The target was an RRM domain-containing protein from Laurasiatheria.

Target sequence: RPPDLPLEKPVPDYLPNYILFLNNLPEETNKMMLSMLFNQFPGFKEVHLVPGRHDIAFVEFENDGQARAARDALQGFKITPSHAMKITYAKK

Starting minibinder: GIPKELLDELRFLRRELLKSKDLDEFMKVVKRIRKVLRRIMKEAEKSGEKDIVEAVRERLKGMREARRVYRKLRRAAAAAAQ

A model of the two together, with the target as the first chain:
Amino acid sequence: RPPDLPLEKPVPDYLPNYILFLNNLPEETNKMMLSMLFNQFPGFKEVHLVPGRHDIAFVEFENDGQARAARDALQGFKITPSHAMKITYAKK
Amino acid sequence: GIPKELLDELRFLRRELLKSKDLDEFMKVVKRIRKVLRRIMKEAEKSGEKDIVEAVRERLKGMREARRVYRKLRRAAAAAAQ
């Protein structure tokens, strides 16, 4: 008999992607600050803010390997003491 | 041309950015980078390298905006702690 699925919701099962999804951003975060953080990684292209949602953003890279490297390096980066950035792959 | 020492200092500071674990540490390094970039822009102006001057000017503009956001974040964090 197959095991039951976990009761907790898993992270969405998206394929590795050249676009990252940022979460848990403090209210005053802007595109230029995020761009400065991500521009230190090869292949960074652009930050995209979402109108009406200050807590999220998307970051585009040239390819998925470069995006993975940035995701791993900045995972949990503290923008403020109470806001550690959460990074996942975006839905294609 | 741009003195090698300035380019070496910029390279060192960019490596220091990669070591940062929070925005406070990151912005301390950014402050040092801004000083080096201003010196690079001055040298590029002396040598007539207009494309470098423009690229550096745009970089400094972005860093100034990021600093304003950082200050707002710090003020908001301080107010919430009271």

All structures were computed, and the effect of each sequence change was inferred from those predictions rather than measured.

The first step made two replacements in the binder, L18F and F26Y. L18, in helix 1, had rested on the target's Q40 and F41, while F26, in helix 2, had lain against its M36, L37 and F77. Introducing the pair sharply lowered predicted affinity, so the starting design remained the reference, the best so far. No reliable complex emerged. A hydroxyl may have been costly among greasy side chains, though the bulkier residue at 18 could also have mattered.

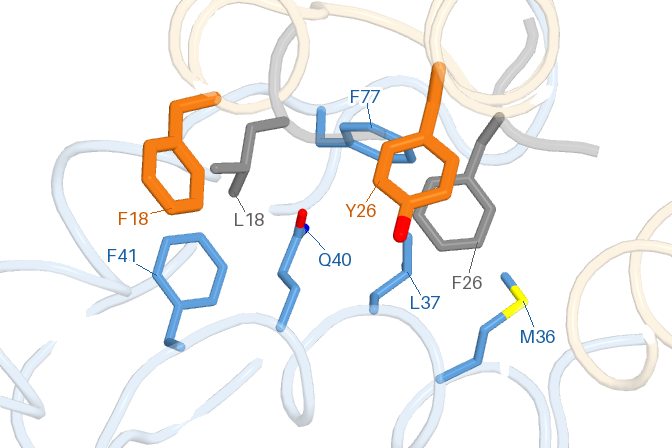
F26Y and L18F near target M36, L37, Q40, F41 and F77, with old side chains gray, new ones orange and target residues blue. Only one of the repeated predictions is pictured each time, with dashes for its possible hydrogen bonds; some don't hold up in repeat predictions, and the text doesn't count them.

Next came L17R and F26L. L17, in helix 1, had only grazed target Q40, and F26 had the same hydrophobic partners as before. The prediction: a much worse binder. Its placement was uncertain, but leucine plausibly covered less of the patch than an aromatic ring had.

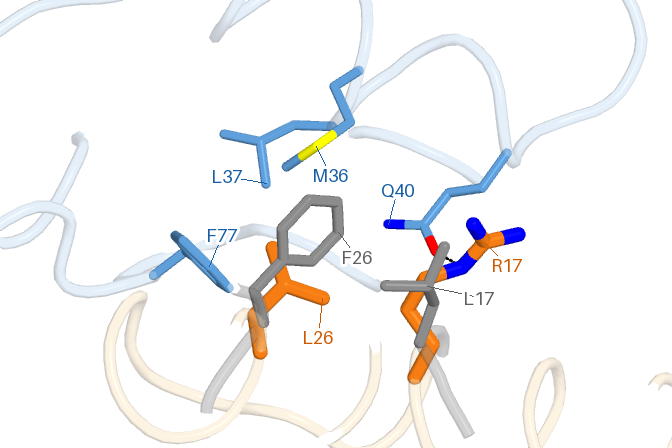
F26L and L17R beside target M36, L37, Q40 and F77.

D22F and L23Y changed the loop after helix 1 and the start of helix 2. D22 had leaned on target K78, while L23 had touched M33, F77 and I79 and shared a backbone hydrogen bond with K78. Against the target, this variant was predicted to perform far worse than the reference. It found no convincing position, perhaps because larger side chains kept the two backbones apart.

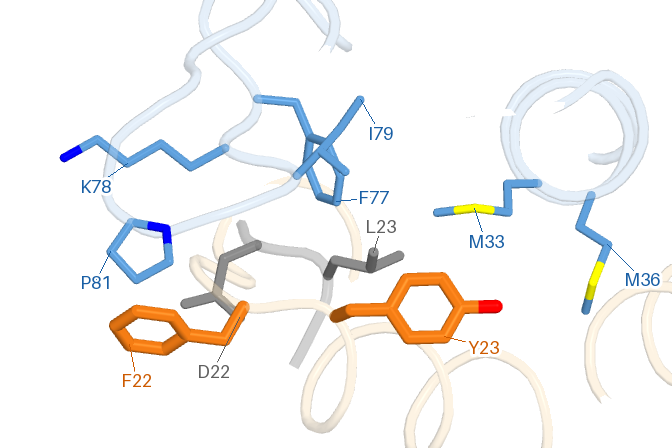
L23Y and D22F with target M33, F77, K78 and I79.

L18R returned to the leucine beside target Q40 and F41, and A66F replaced a helix 3 alanine touching M36. In simulations of the complex, the variant was predicted to bind more favorably, and it became the reference. R18 kept leucine's contacts, including a backbone hydrogen bond to Q40, while F66 spread across target M32, M33 and M36. Flexible methionines mold well around aromatic rings, a likely source of the gain, although the two replacements were not separated.

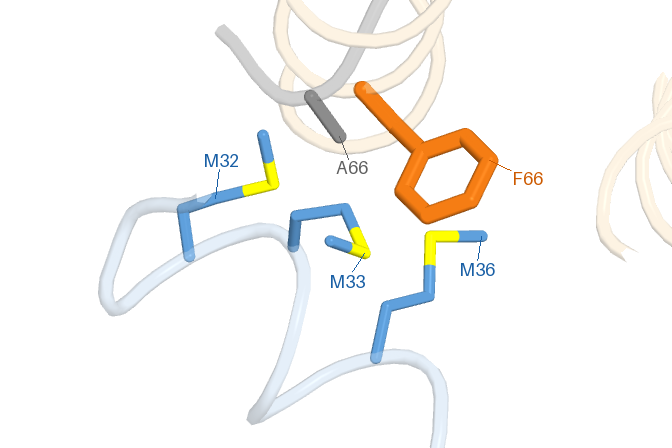
A66F against target M32, M33 and M36.

The following step combined L23Q, L73H and A76S. L23 had contacted target F77, K78 and I79. In helix 3, L73 had nestled among target P26, E28, M33, I79 and T80, and A76 had met E28. With these built in, the target was expected to find the binder a far looser partner. No dependable arrangement was found. All three added polarity, probably unwelcome at the largely hydrophobic sites of the leucines.

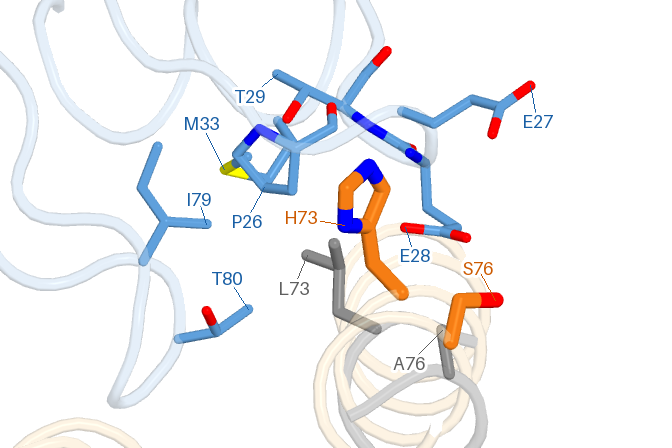
L73H and A76S, overlaid on the earlier pose, near target P26, E28, M33, I79 and T80.

L23D changed the same leucine beside target F77 and I79, together with E65V at a helix 3 glutamate that brushed M32. With both in place, the modelled binder underperformed the reference badly. Its binding geometry was unresolved, but burying a charge against nonpolar side chains would be expensive.

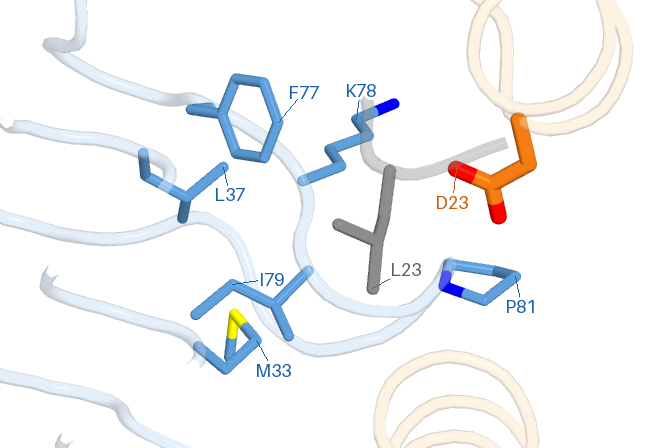
L23D, overlaid on the earlier pose, near target M33, F77, K78 and I79.

E65D shortened that glutamate at the edge of target M32, and F66I replaced the ring lying across M32, M33 and M36. Introducing them greatly reduced predicted affinity and left no trustworthy complex. Isoleucine may have covered the methionines poorly, and both new residues suit helices less well.

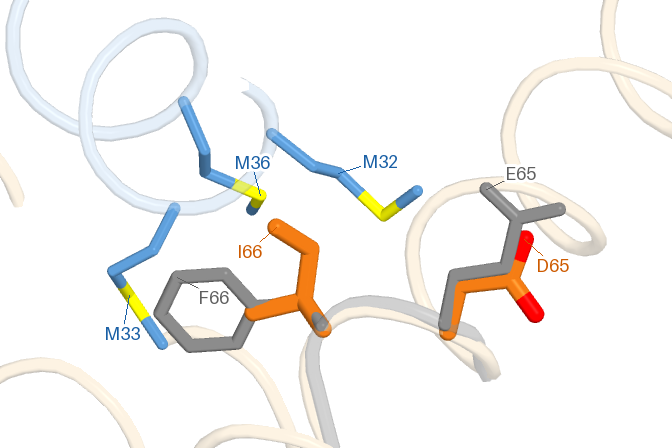
F66I and E65D beside target M32, M33 and M36.

G62A and V69Q both fell in helix 3, where G62 had skimmed target M32 and V69 had sat on M32 and M33. The computed result: a better binder, and the new reference. Q69 hydrogen-bonded to target N30 and the backbone of E28 while still touching M33, and A62 lightly met M32 and M36. Glutamine seemed to suit this border between polar and greasy surface, and alanine may have steadied the helix.

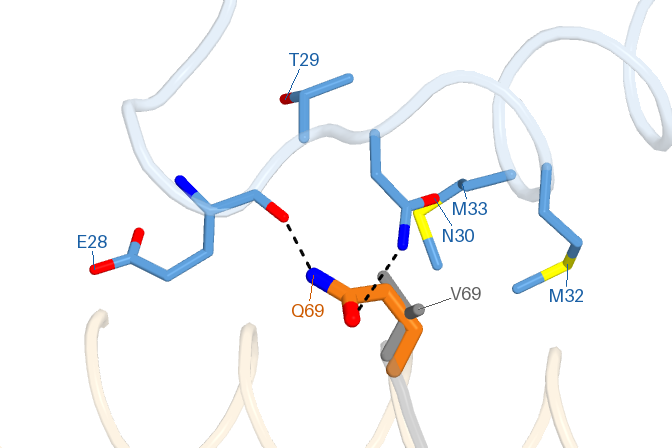
V69Q with target E28, N30, M32 and M33.

R14Y, L23I and Y70Q followed. R14, in helix 1, had no lasting target contact, L23 had lain against target M33, F77 and I79, and Y70, in helix 3, had just reached M33. The variant's predicted performance fell far below the reference's, with no clear docking arrangement. Isoleucine is as greasy as leucine but branches closer to the backbone, so shape may matter at 23, though the other replacements clouded that reading.

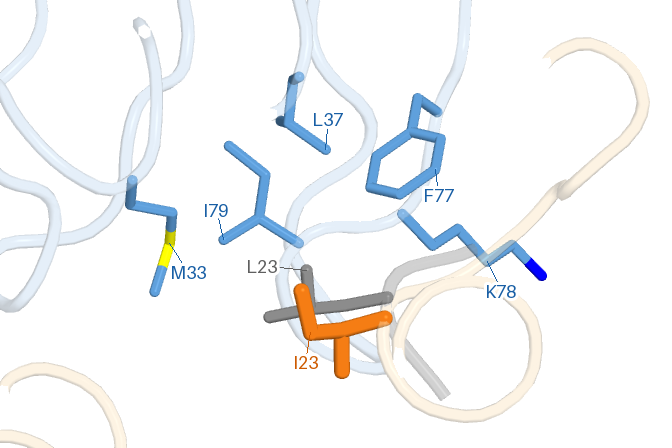
L23I among target M33, L37, F77, K78 and I79.

L73I and A77E altered the far end of helix 3. L73 had touched target P26, E28, M33 and I79, and A77 had touched T80. The variant's computed binding was more favorable, and it took over as the reference. I73 kept only E28 and M33, while E77 reached target P81. These contacts did not readily explain the improvement.

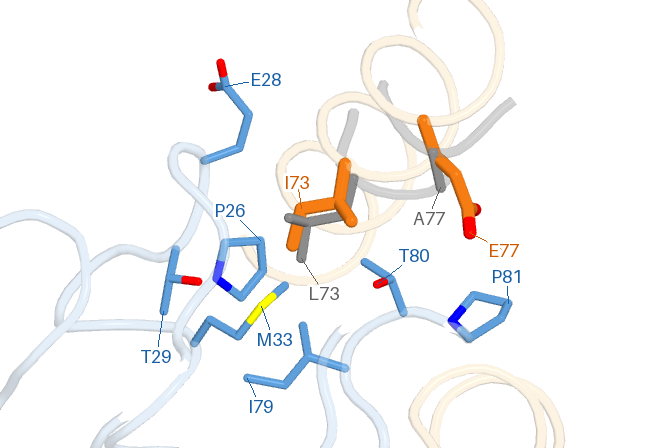
L73I and A77E near target E28, M33, I79, T80 and P81.

S20Y changed a loop serine that grazed target F77, and E77S changed the binder glutamate resting on P81. Carrying both, the binder was predicted to be a much looser partner. Y20 still barely reached F77, and S77 met T80 instead of P81. Binder K21 gained a hydrogen bond to the target's Q75 backbone, but R18 no longer packed against Q40, nor F26 against M36. A shift away from those central contacts may have outweighed the gains.

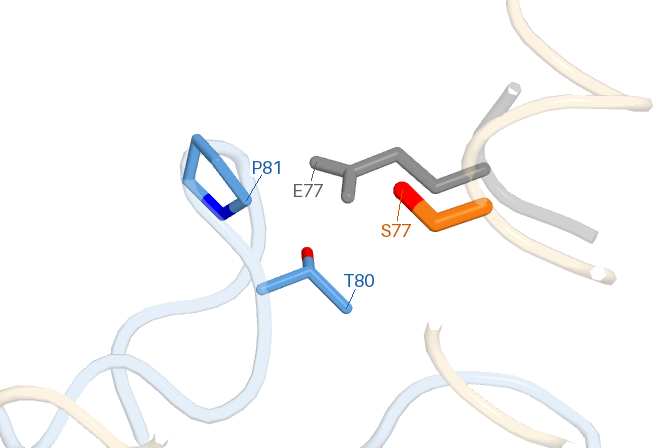
E77S beside target T80 and P81.

R18K and A62K put lysines where arginine had bonded to target Q40 and alanine had brushed M32 and M36. With them in place, the binder appeared in the prediction to roughly match the reference, which was retained. K18 kept the backbone hydrogen bond and touched Q40 and F41, while K62 stayed marginal. Another long, positive side chain apparently served at 18.

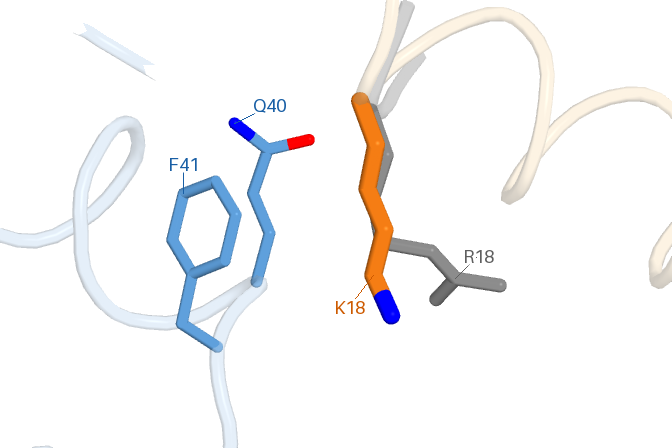
R18K next to target Q40 and F41.

R18Q again changed the arginine on target Q40, this time with S20F at the serine near F77. Introducing these cut predicted affinity steeply. Q18 touched F41 but lost Q40, and F20 made little contact. As with S20Y, binder K21 bonded to the target's Q75 backbone while F26 left M36, suggesting that a ring at 20 nudged the binder out of place.

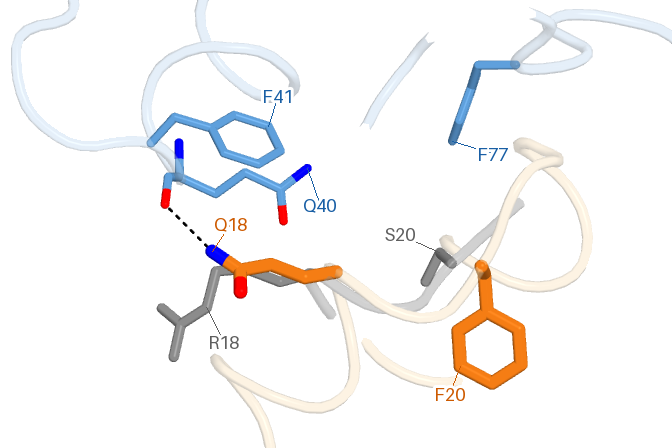
R18Q and S20F near target Q40, F41 and F77.

F26I replaced the ring on target M36, L37 and F77, and E65V the glutamate bordering M32. The forecast: a far worse binder, with no settled position on the target. As with leucine, a smaller side chain at 26 may have underfilled the site, although E65V had also appeared in an earlier large drop.

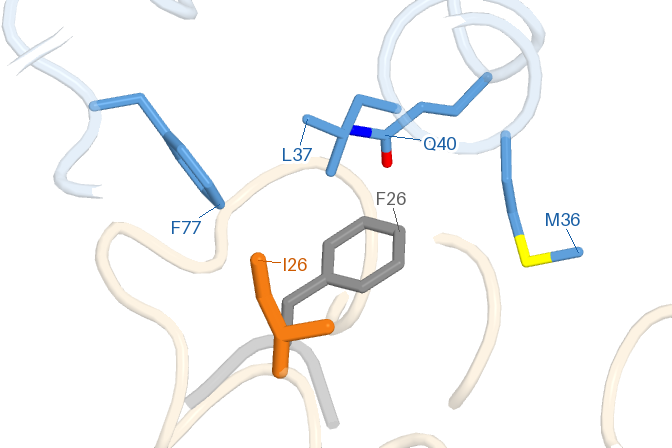
F26I, overlaid on the earlier pose, with target M36, L37, Q40 and F77.

R74K and A76R lay late in helix 3, where R74 had skirted target I79 and T80 and A76 had touched E28. This variant was predicted to perform about on par with the reference and was not adopted. R76 formed salt bridges with target E27 and E28, K74 made no lasting contact, and binder E77 moved from P81 to T80. Exposed charge pairs compete with water, which may be why no net gain appeared.

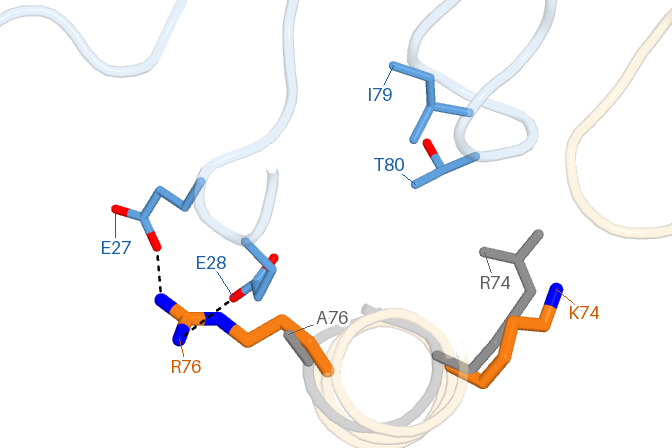
A76R and R74K near target E27, E28, I79 and T80.

L17A, R59K and M63I came together. L17 had grazed target Q40, while in helix 3, R59 had no consistent contact and M63 had brushed M36. In simulations this variant was predicted to bind more favorably, becoming the reference. A17 and F26 now pressed against Q40, and binder R14 hydrogen-bonded to the target's N39 backbone. R18 lost its backbone bond to Q40, though its side chain bonded to that residue's backbone. K59 and I63 remained peripheral. The smaller alanine may have let helix 1 settle closer.

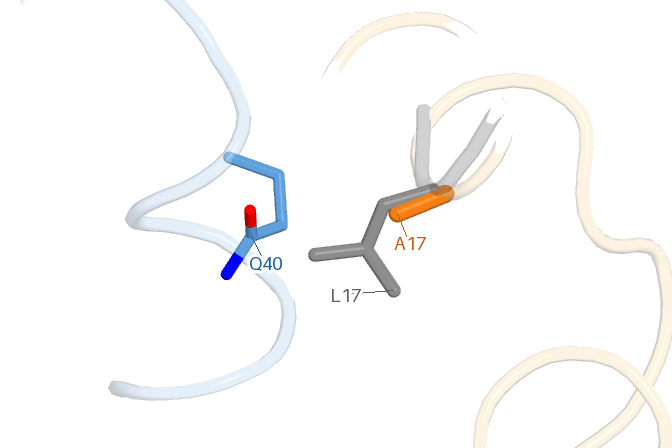
L17A beside target Q40, with the old binder overlaid on the new pose.

R18E reversed the charge of the arginine on target Q40 and F41, alongside A55V at a helix 3 position without steady target contact. With these engineered in, the target was expected to find a much looser partner. E18 still touched both residues but lost the hydrogen bond, and V55 stayed out of contact. Unlike arginine, glutamate cannot donate to a backbone carbonyl, which may account for part of the drop.

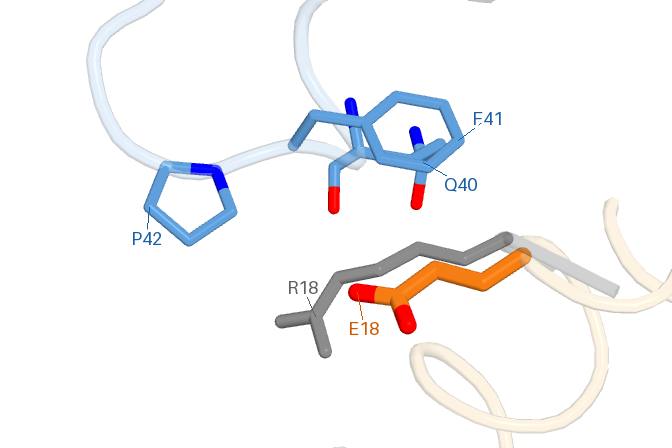
R18E near target Q40, F41 and P42.

D22E lengthened the loop residue on target K78, and F26R replaced the ring touching M36, L37, Q40 and F77. So modified, the binder was predicted to trail the reference by a wide margin. E22 kept K78, but R26 held only L37 and F77, and new contacts from binder F66 and I73 did not compensate. A charged group probably sat poorly in this hydrophobic site.

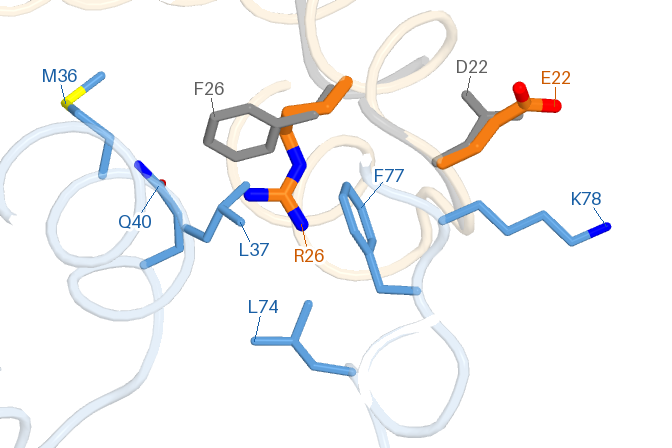
F26R and D22E with target M36, L37, Q40, F77 and K78.

The best design overall carried L17A, L18R, R59K, G62A, M63I, A66F, V69Q, L73I and A77E. It was predicted to bind far better than the start, with a confidently modelled interface.

Final sequence: GIPKELLDELRFLRREARKSKDLDEFMKVVKRIRKVLRRIMKEAEKSGEKDIVEAVREKLKAIREFRRQYRKIRRAEAAAAQ

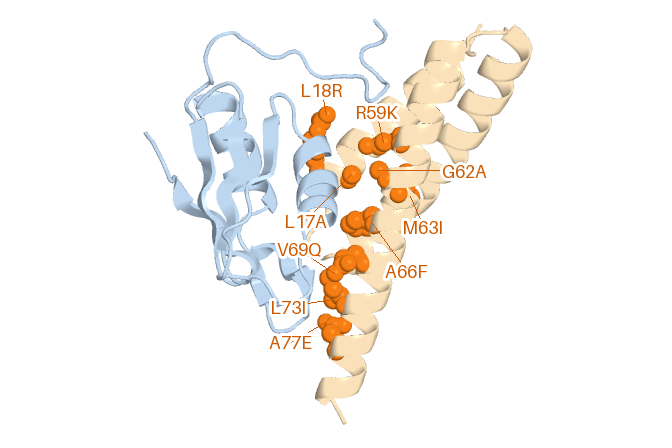
The final complex, with the target pale blue, the binder pale orange and side chains differing from the start as orange spheres.

The predictions favored a binder that covered the target's hydrophobic M33, M36, L37, F77 and I79 with leucine at 23 and phenylalanines at 26 and 66, while the backbone at 21 and 23 hydrogen-bonded to target K78. Around that core, they favored a small residue at 17 and arginine or lysine at 18 beside target Q40, glutamine at 69 for N30 and the E28 backbone, and isoleucine at 73 paired with glutamate at 77.

They disfavored every variant that altered binder L23, F26 or F66, even conservatively, along with those carrying a ring at 20 or glutamine or glutamate at 18. Extra salt bridges at the rim brought no evident benefit. Since replacements always came in groups, these preferences were inferences, best supported where a pattern recurred, as at 23 and 26.